Engineer: We start from a nanobody against an ASCH domain-containing protein from an unclassified Geomicrobium.

Target: MERVQEAKPNAPEHPPEAWSFGSGADMANELLELALTGRKTATCSLHALYEIDDEAIPEVGGYNIILDGAGEPTAITRQTSVEIIPFNEVGEDFARAEGEGDLSYSYWHDGHVRYFSELLETYGRTFDPTMLLVCERFELCMTR

Starting nanobody: EVQLVESGGGLVQAGGSLRLSCVASGITDDIYRNAWYRQPPGNERDWVATIAGGLTVDADSVKGRFTVSRDNAKNTLYLQMNSLEPEDTATYYCWDVKNKIWGQGTLVTVSS

Predicted complex (target, then binder):
């Protein structure tokens, strides 16, 4: 699921960013629980939104402060891989690593078509299966 | 209004230790994400460590040598610096993420 970032501070350097999984408090809590249990070890986001928001793509080795649905810091993660892949070329192993539902590709696919379609609508855009995703794998470093 | 005041800097020999403090004053009920930065002479301010809700993240250059912590009862952020090297010489600043406020800085000089 897409990361939802807090507004960045006006500090001059590169602290770890704070963000939550997915959209809305309920999804943030559900996806965070999957990560805390080790079931979720990957997340993906729309590459186009990094360009629209003028944000840097996450880098391998970067740290993240993961927020729960109430905005409270709950975990620290570190990216172990970052790949830019068309949505329709995402493999079954990545879909399983996202940890959702029955871990099947079809569950991941149908859920993300719905999720990205709704997200893109807020930007006046429509879903296209060739859209690029920023696909990240991560490890859990610290929890609260 | 929140103010941050650092202290604990000074001259120390390589291999030594220092503990920096950052005391918050004013309206402080929302101070829970804080960071340490440092500015080496003639250089830009670099991130050192962040604490958020009891979780900590250190820059790779200080990992294993520096420890950030917070005493909520005293509204004080700490940076324990061990195994200091001459390259750690800098003015150290604390930063409050929410209020976007810097402290005045405290100078650390590490002699060889």
């Amino acid at each position: 699921m897409e990361r939802v970032q807090e507004a960045k501070p006006n500090a001059p350097e590169h602290p770890p960013e704070a963000w939550s999984f997915g959209s809305g408090a309920d999804m943030a809590n559900e996806l965070l629980e999957l990560a805390l249990t080790g079931r979720k070890t990957a997340t993906c986001s729309l590459h186009a939104l990094y360009e629209i928001d003028d944000e840097a793509i996450p880098e391998v080795g970067g740290y993240n402060i993961i927020l729960d649905g109430a905005g409270e810091p709950t975990a620290i993660t570190r990216q172990t891989s970052v790949e830019i892949i068309p949505f329709n070329e995402v493999g079954e192993d990545f879909a399983r690593a996202e940890g959702e539902g029955d871990l099947s590709y079809s569950y991941w696919h149908d859920g993300h078509v719905r999720y990205f379609s709704e997200l893109l609508e807020t930007y006046g855009r429509t879903f296209d299966p060739t859209m690029l995703l920023v696909c990240e794998r991560f490890e859990l470093c610290m929890t609260r | 209004e929140v103010q941050l005041v650092e202290s604990g800097g000074g001259l120390v020999q390589a291999g030594g230790s220092l503990r920096l403090s950052c005391v918050a004053s004013g309206i402080t009920d929302d101070i829970y994400r804080n960071a340490w930065y440092r500015q080496p002479p003639g250089n830009e301010r670099d991130w050192v460590a962040t604490i958020a809700g009891g979780l900590t993240v250190d820059a790779d250059s200080v990992k294993g040598r520096f420890t950030v912590s917070r005493d909520n009862a005293k509204n004080t952020l700490y940076l324990q610096m061990n195994s200091l090297e001459p390259e750690d010489t800098a003015t150290y600043y604390c930063w409050d993420v929410k209020n976007k406020i810097w402290g005045q800085g405290t100078l650390v000089t590490v002699s060889s």

How does it sit?

Analyst: Numbering each chain sequentially rather than by an antibody scheme, the binder's CDR2 residues Ala52, Leu55 and Val57 cover a largely hydrophobic patch that includes the target's Tyr63, Ile65, Pro73, Ile76 and Met142. The binder's Trp47 and Thr50 rest against the target's Pro16, while its Arg33 and Asp60 form salt bridges with the target's Glu6 and Arg78. All structures and outcomes here are computed, not measured.

Engineer: Would Ala52 to Phe with Val57 to Phe tighten or loosen the predicted grip?

Analyst: Loosen it sharply. Both CDR2 rings reach more of the target, including Ile76, but the pose shifts and the binder's Leu55 loses the target's Pro73, Thr74 and Ala75. Together they may crowd the patch.

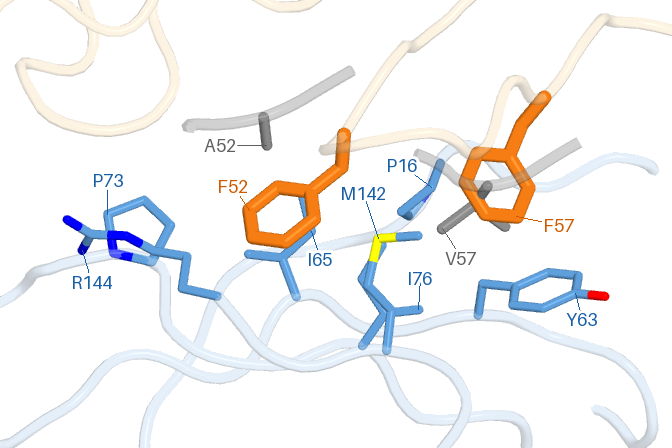
Ala52 to Phe and Val57 to Phe near the target's Tyr63, Ile65 and Ile76, with old side chains gray, new ones orange and target residues blue. Only one of the repeated predictions is pictured each time, with dashes for its possible hydrogen bonds; a bond that most other predictions lack is treated as absent in the text.

Engineer: What do Gly53 to Tyr and Leu55 to Val do to predicted affinity?

Analyst: Lower it greatly, and no reliable pose emerges. Gly53 only grazed the target's Pro73 and Arg144, while Leu55 lay along its 73–76 and 142–144 stretches. Added bulk beside a shortened anchor may spoil that fit.

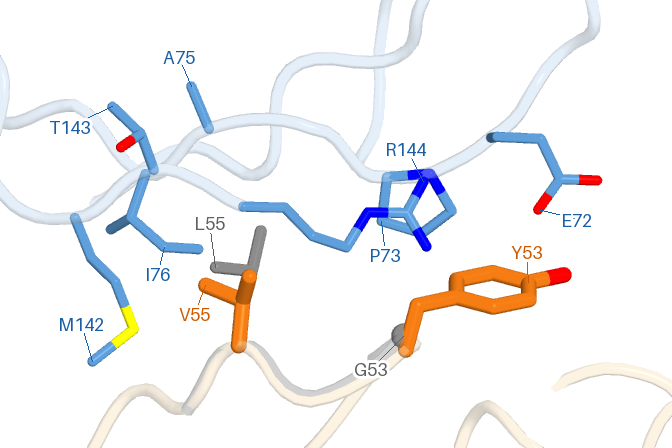
Gly53 to Tyr and Leu55 to Val, overlaid on the earlier pose by the target's Pro73, Ile76 and Arg144.

Engineer: Is the predicted effect of Thr50 to Asn with Gly53 to Leu positive, negative or null?

Analyst: Strongly negative. Asn50 still meets the target's Pro16, but Leu53 takes up much of the surface Leu55 used. The pose shifts and Leu55 leaves the target's Pro73 and Thr74, suggesting that the leucines compete.

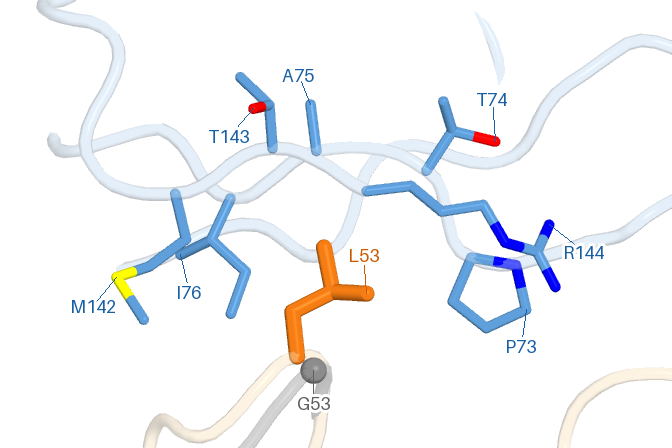
Gly53 to Leu by the target's Thr74, Ile76 and Met142, with the old binder overlaid on the new pose.

Engineer: Would Gly53 to Leu with Leu55 to Tyr tighten or loosen the modelled grip?

Analyst: Loosen it a lot. Leu53 again occupies Leu55's former site, and Tyr55 moves over to hydrogen-bond with the target's Tyr63. The shifted binder loses its Asp60 salt bridge to the target's Arg78.

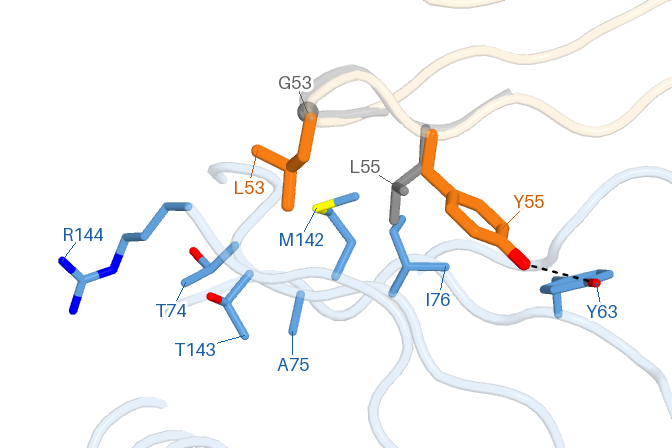
Gly53 to Leu and Leu55 to Tyr near the target's Tyr63 and Met142, with the old binder overlaid on the new pose.

Engineer: What do Asn34 to Met and Lys98 to Asp do to computed affinity?

Analyst: Raise it, and this becomes the current lead. Neither position, in CDR1 and CDR3 respectively, holds a steady target contact before or after. Elsewhere, the binder's Tyr32 and Asp60 gain hydrogen bonds to the target's Glu72 and Tyr63. The effect looks indirect, and neither mutation can be credited alone.

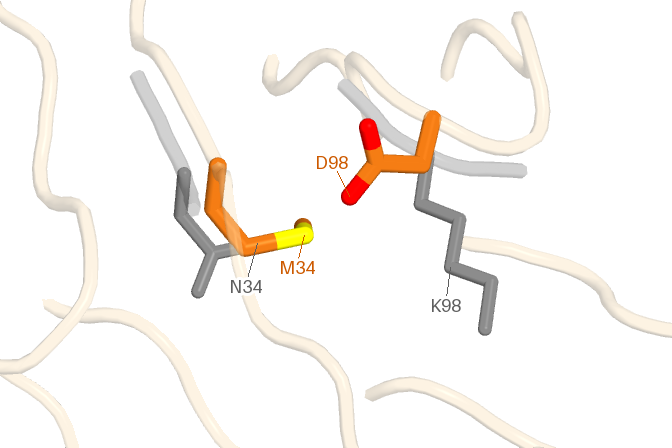
Asn34 to Met and Lys98 to Asp, with no target residue near enough to draw.

Engineer: On that lead, is the predicted effect of Asp58 to His with Ala59 to Asn positive, negative or null?

Analyst: Negative. CDR2 position 58 just brushes the target's Tyr63 either way, but Asn59 gives up alanine's packing on the target's Glu13. The binder's Asp60 and Ser61 lose their backbone hydrogen bonds to Glu13 too, and its Tyr32 bond goes. A small residue at 59 may let this segment lie close.

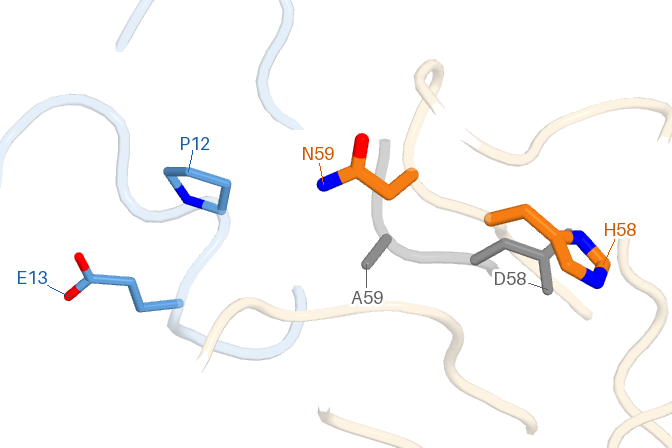
Asp58 to His and Ala59 to Asn near the target's Pro12 and Glu13.

Engineer: Would Gly53 to Asn with Val57 to Ala tighten or loosen the expected grip?

Analyst: Loosen it. Asn53 adds hydrogen bonds to the target's Arg144 and Pro73 backbone, but Ala57 no longer reaches the target's Ile76. The binder's Tyr32 and Asp60 also lose their bonds to Glu72 and Tyr63. The new polar contacts apparently don't cover those losses.

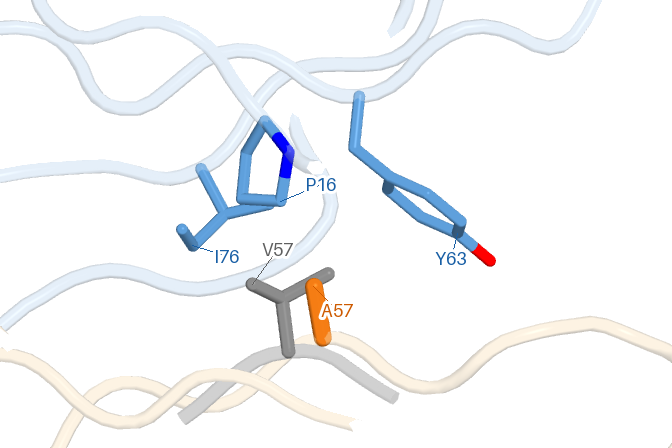
Val57 to Ala beside the target's Pro16, Tyr63 and Ile76.

Engineer: What do Arg33 to Leu and Leu55 to Arg do to predicted affinity?

Analyst: Lower it steeply, with the binder docking differently. In CDR1, Arg33 only skimmed the target's Ala18 in the lead, whereas Leu33 lands on its Tyr63 and Ile76. Arg55 abandons the leucine's site and bonds to the target's Pro16 backbone. A charge probably suits that greasy site poorly.

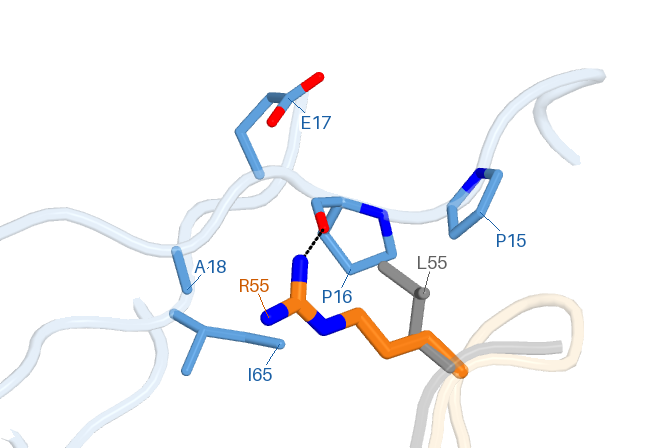
Leu55 to Arg near the target's Pro16 and Ile65, with the old binder overlaid on the new pose.

Engineer: Is the modelled effect of Gly53 to Ser with Thr56 to Gly positive, negative or null?

Analyst: Negative. Ser53 settles against the target's Pro73 and Arg144, while the binder's Tyr32 loses Glu72 and Pro73. CDR2's Thr56 only grazed the target's Ile76 and Met142, and glycine keeps just the Met142 touch. Even serine may intrude at 53, or Gly56 may make the loop too flexible.

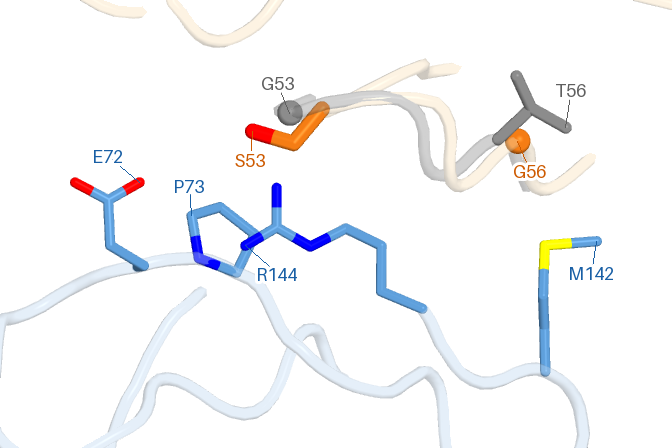
Gly53 to Ser and Thr56 to Gly near the target's Pro73, Met142 and Arg144.

Engineer: Would Leu55 to Ile with Thr56 to Leu tighten or loosen the predicted grip?

Analyst: Loosen it considerably. Ile55 misses the target's Ala75, Met142 and Thr143, and Leu56 stays peripheral. The pose shifts, and the binder's Ser61 loses its backbone bond to the target's Glu13. Isoleucine is just as hydrophobic but branches nearer the backbone, so shape seems to matter.

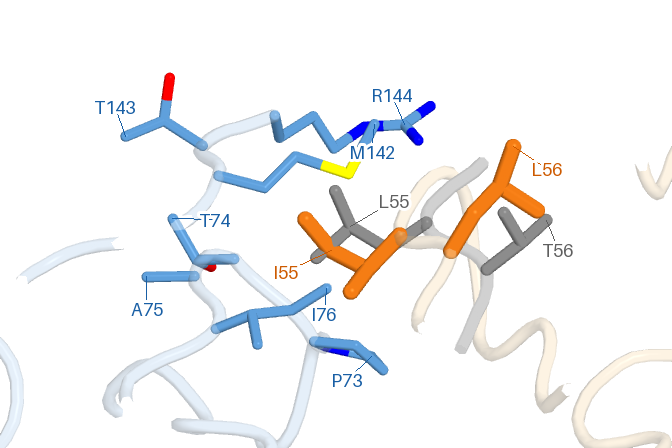
Leu55 to Ile and Thr56 to Leu near the target's Ala75, Ile76 and Met142.

Engineer: What do Tyr32 to Asn and Val57 to Ala do to expected affinity?

Analyst: Lower it greatly. In CDR1, Asn32 loses tyrosine's contacts with the target's Glu72 and Pro73. Ala57 keeps the target's Ile76 but loses Pro16 and Tyr63, and the binder's Asp60 bond to Tyr63 also goes. Alanine may be too short to bridge that patch.

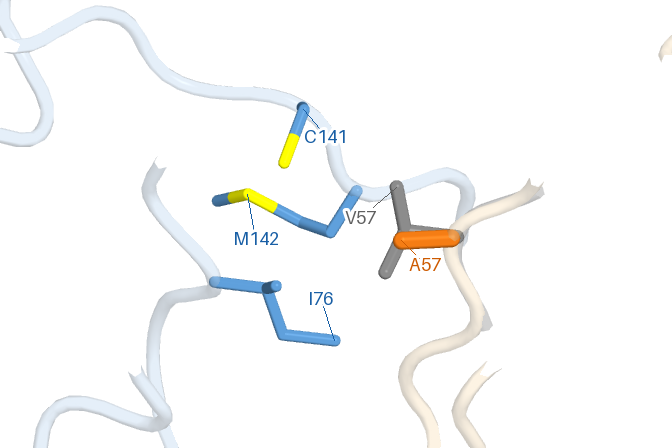
Val57 to Ala near the target's Ile76 and Met142, with the old binder overlaid on the new pose.

Engineer: Is the predicted effect of Ala52 to Phe with Asp58 to Pro positive, negative or null?

Analyst: Positive, so both carry into the current lead. Ala52 touched only the target's Pro73, and Phe52 adds Ala18, Ile65 and Leu67, mostly nonpolar partners for a ring. The binder's Val57 gains Ile65 as well. Pro58 still just brushes the target's Tyr63, though it may stiffen the backbone, so credit can't be divided. Phe52's poor first round may reflect its Phe57 partner or the earlier background.

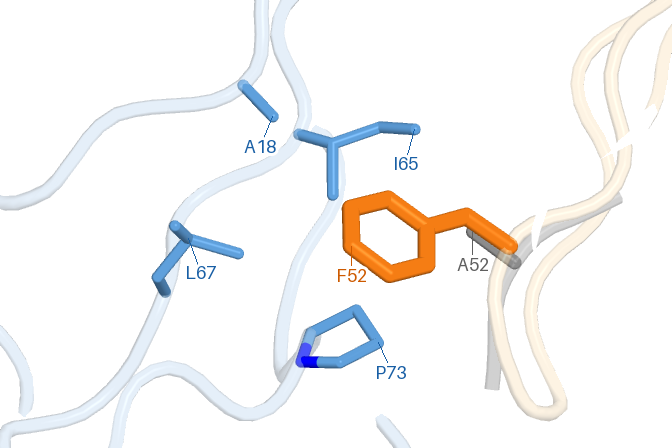
Ala52 to Phe among the target's Ala18, Ile65, Leu67 and Pro73.

Engineer: From there, would Tyr32 to Lys with Ala59 to Tyr tighten or loosen the modelled grip?

Analyst: Loosen it sharply. Lys32 loses the target's Glu72 and Pro73, forming no steady salt bridge despite its charge. Tyr59 loses the target's Glu13, as does the binder's Asp60 backbone. Again, a larger residue at 59 may lift that segment away.

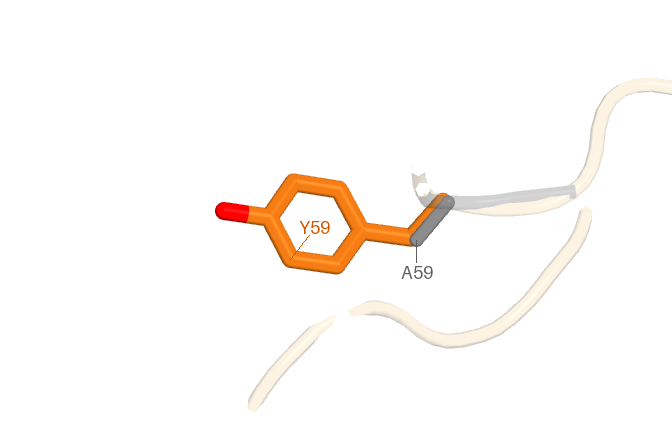
Ala59 to Tyr, with the old binder overlaid on the new pose and no target residue near enough to draw.

Engineer: What do Tyr32 to Asn and Asn99 to Arg do to predicted affinity?

Analyst: Nothing meaningful, so the lead stays. Asn32 again drops the target's Glu72 and Pro73, and CDR3 position 99 has no steady contact either way. Tyr32 thus looks dispensable in this lead, which points suspicion at its partner mutations in earlier rounds.

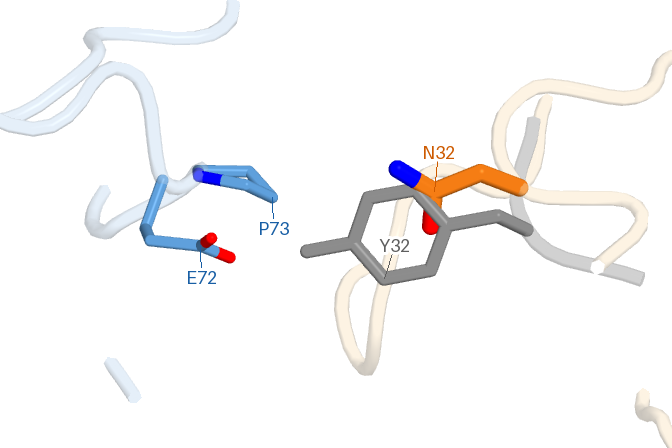
Tyr32 to Asn near the target's Glu72 and Pro73.

Engineer: Is the computed effect of Ile31 to Leu with Arg33 to His positive, negative or null?

Analyst: About null, and the lead is kept. CDR1 position 31 stays off the target, and His33 gives up only arginine's glancing touch on the target's Pro16 and Ala18.

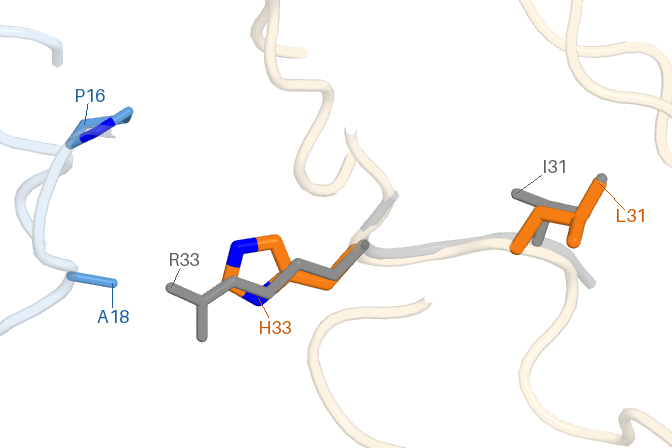
Ile31 to Leu and Arg33 to His near the target's Pro16 and Ala18.

Engineer: Would Asp30 to Ser with Val97 to Asp tighten or loosen the predicted grip?

Analyst: Neither, likely, so neither is kept. These CDR1 and CDR3 positions lack steady target contacts before and after, so moving a charge between them probably matters little.

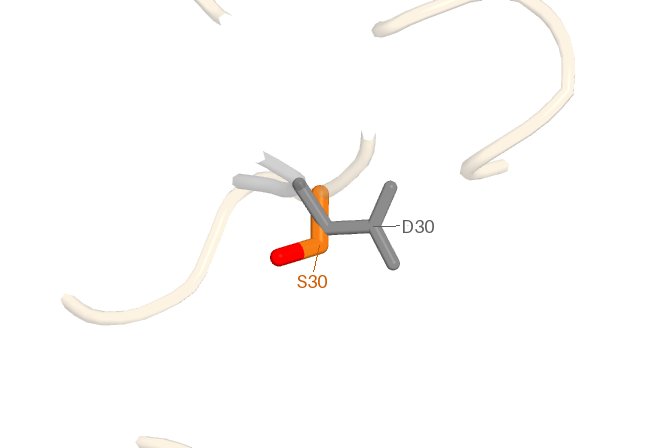
Asp30 to Ser, with no target residue near enough to draw.

Engineer: What do Thr28 to Ile and Val97 to Asp do to expected affinity?

Analyst: It holds steady, and the lead stands. CDR1 position 28, like 97, doesn't engage the target with either side chain.

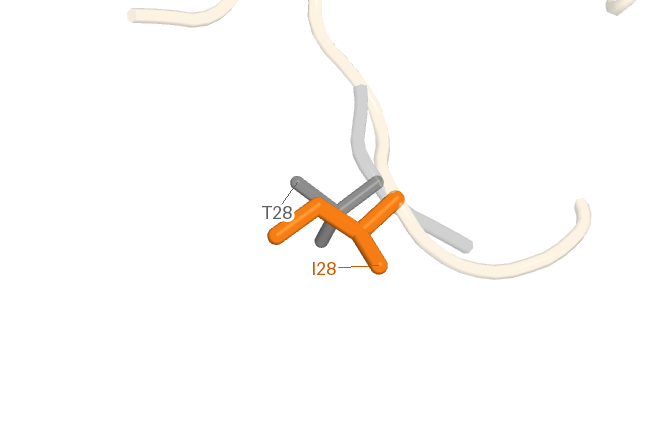
Thr28 to Ile, with no target residue near enough to draw.

Engineer: Which design comes out best overall?

Analyst: The one carrying Asn34 to Met, Ala52 to Phe, Asp58 to Pro and Lys98 to Asp. It is predicted to bind far better than the start, with a confidently modelled interface.

Final nanobody: EVQLVESGGGLVQAGGSLRLSCVASGITDDIYRMAWYRQPPGNERDWVATIFGGLTVPADSVKGRFTVSRDNAKNTLYLQMNSLEPEDTATYYCWDVDNKIWGQGTLVTVSS

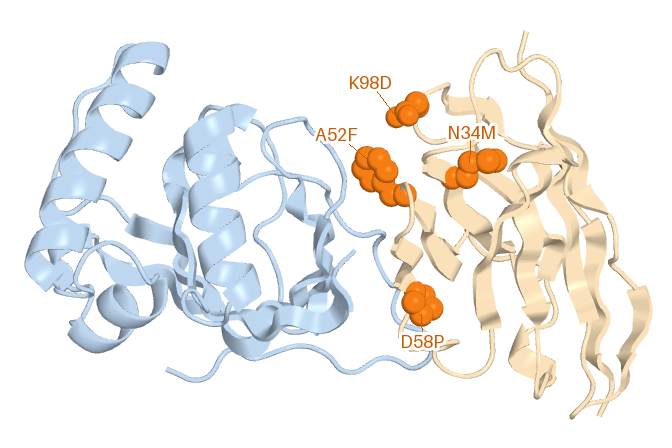
The final complex, with the target pale blue, the binder pale orange and side chains changed from the start as orange spheres.

Engineer: So what does this target want from a binder?

Analyst: The predictions favor a closely fitted hydrophobic CDR2: Phe52 against the target's Ile65 and Leu67, Leu55 between its 73–76 stretch and Met142, and mid-sized Val57 across its Pro16, Tyr63 and Ile76. The binder's Trp47 and Thr50 cover the target's Pro16. A small Ala59 accompanies backbone bonds from the binder's Asp60 and Ser61 to the target's Glu13, while Asp60 also engages its Tyr63 and Arg78. Met34, Pro58 and Asp98 are worth retaining, though their roles are unclear.

The predictions disfavor any tested replacement for Gly53 or Leu55, shrinking or enlarging Val57, and bulk at 59, even when new contacts appear. Because mutations came in pairs, these single-position preferences are inferences. The CDR1 and CDR3 changes tried at 28, 30, 31, 97 and 99 look tolerated but bring no predicted gain.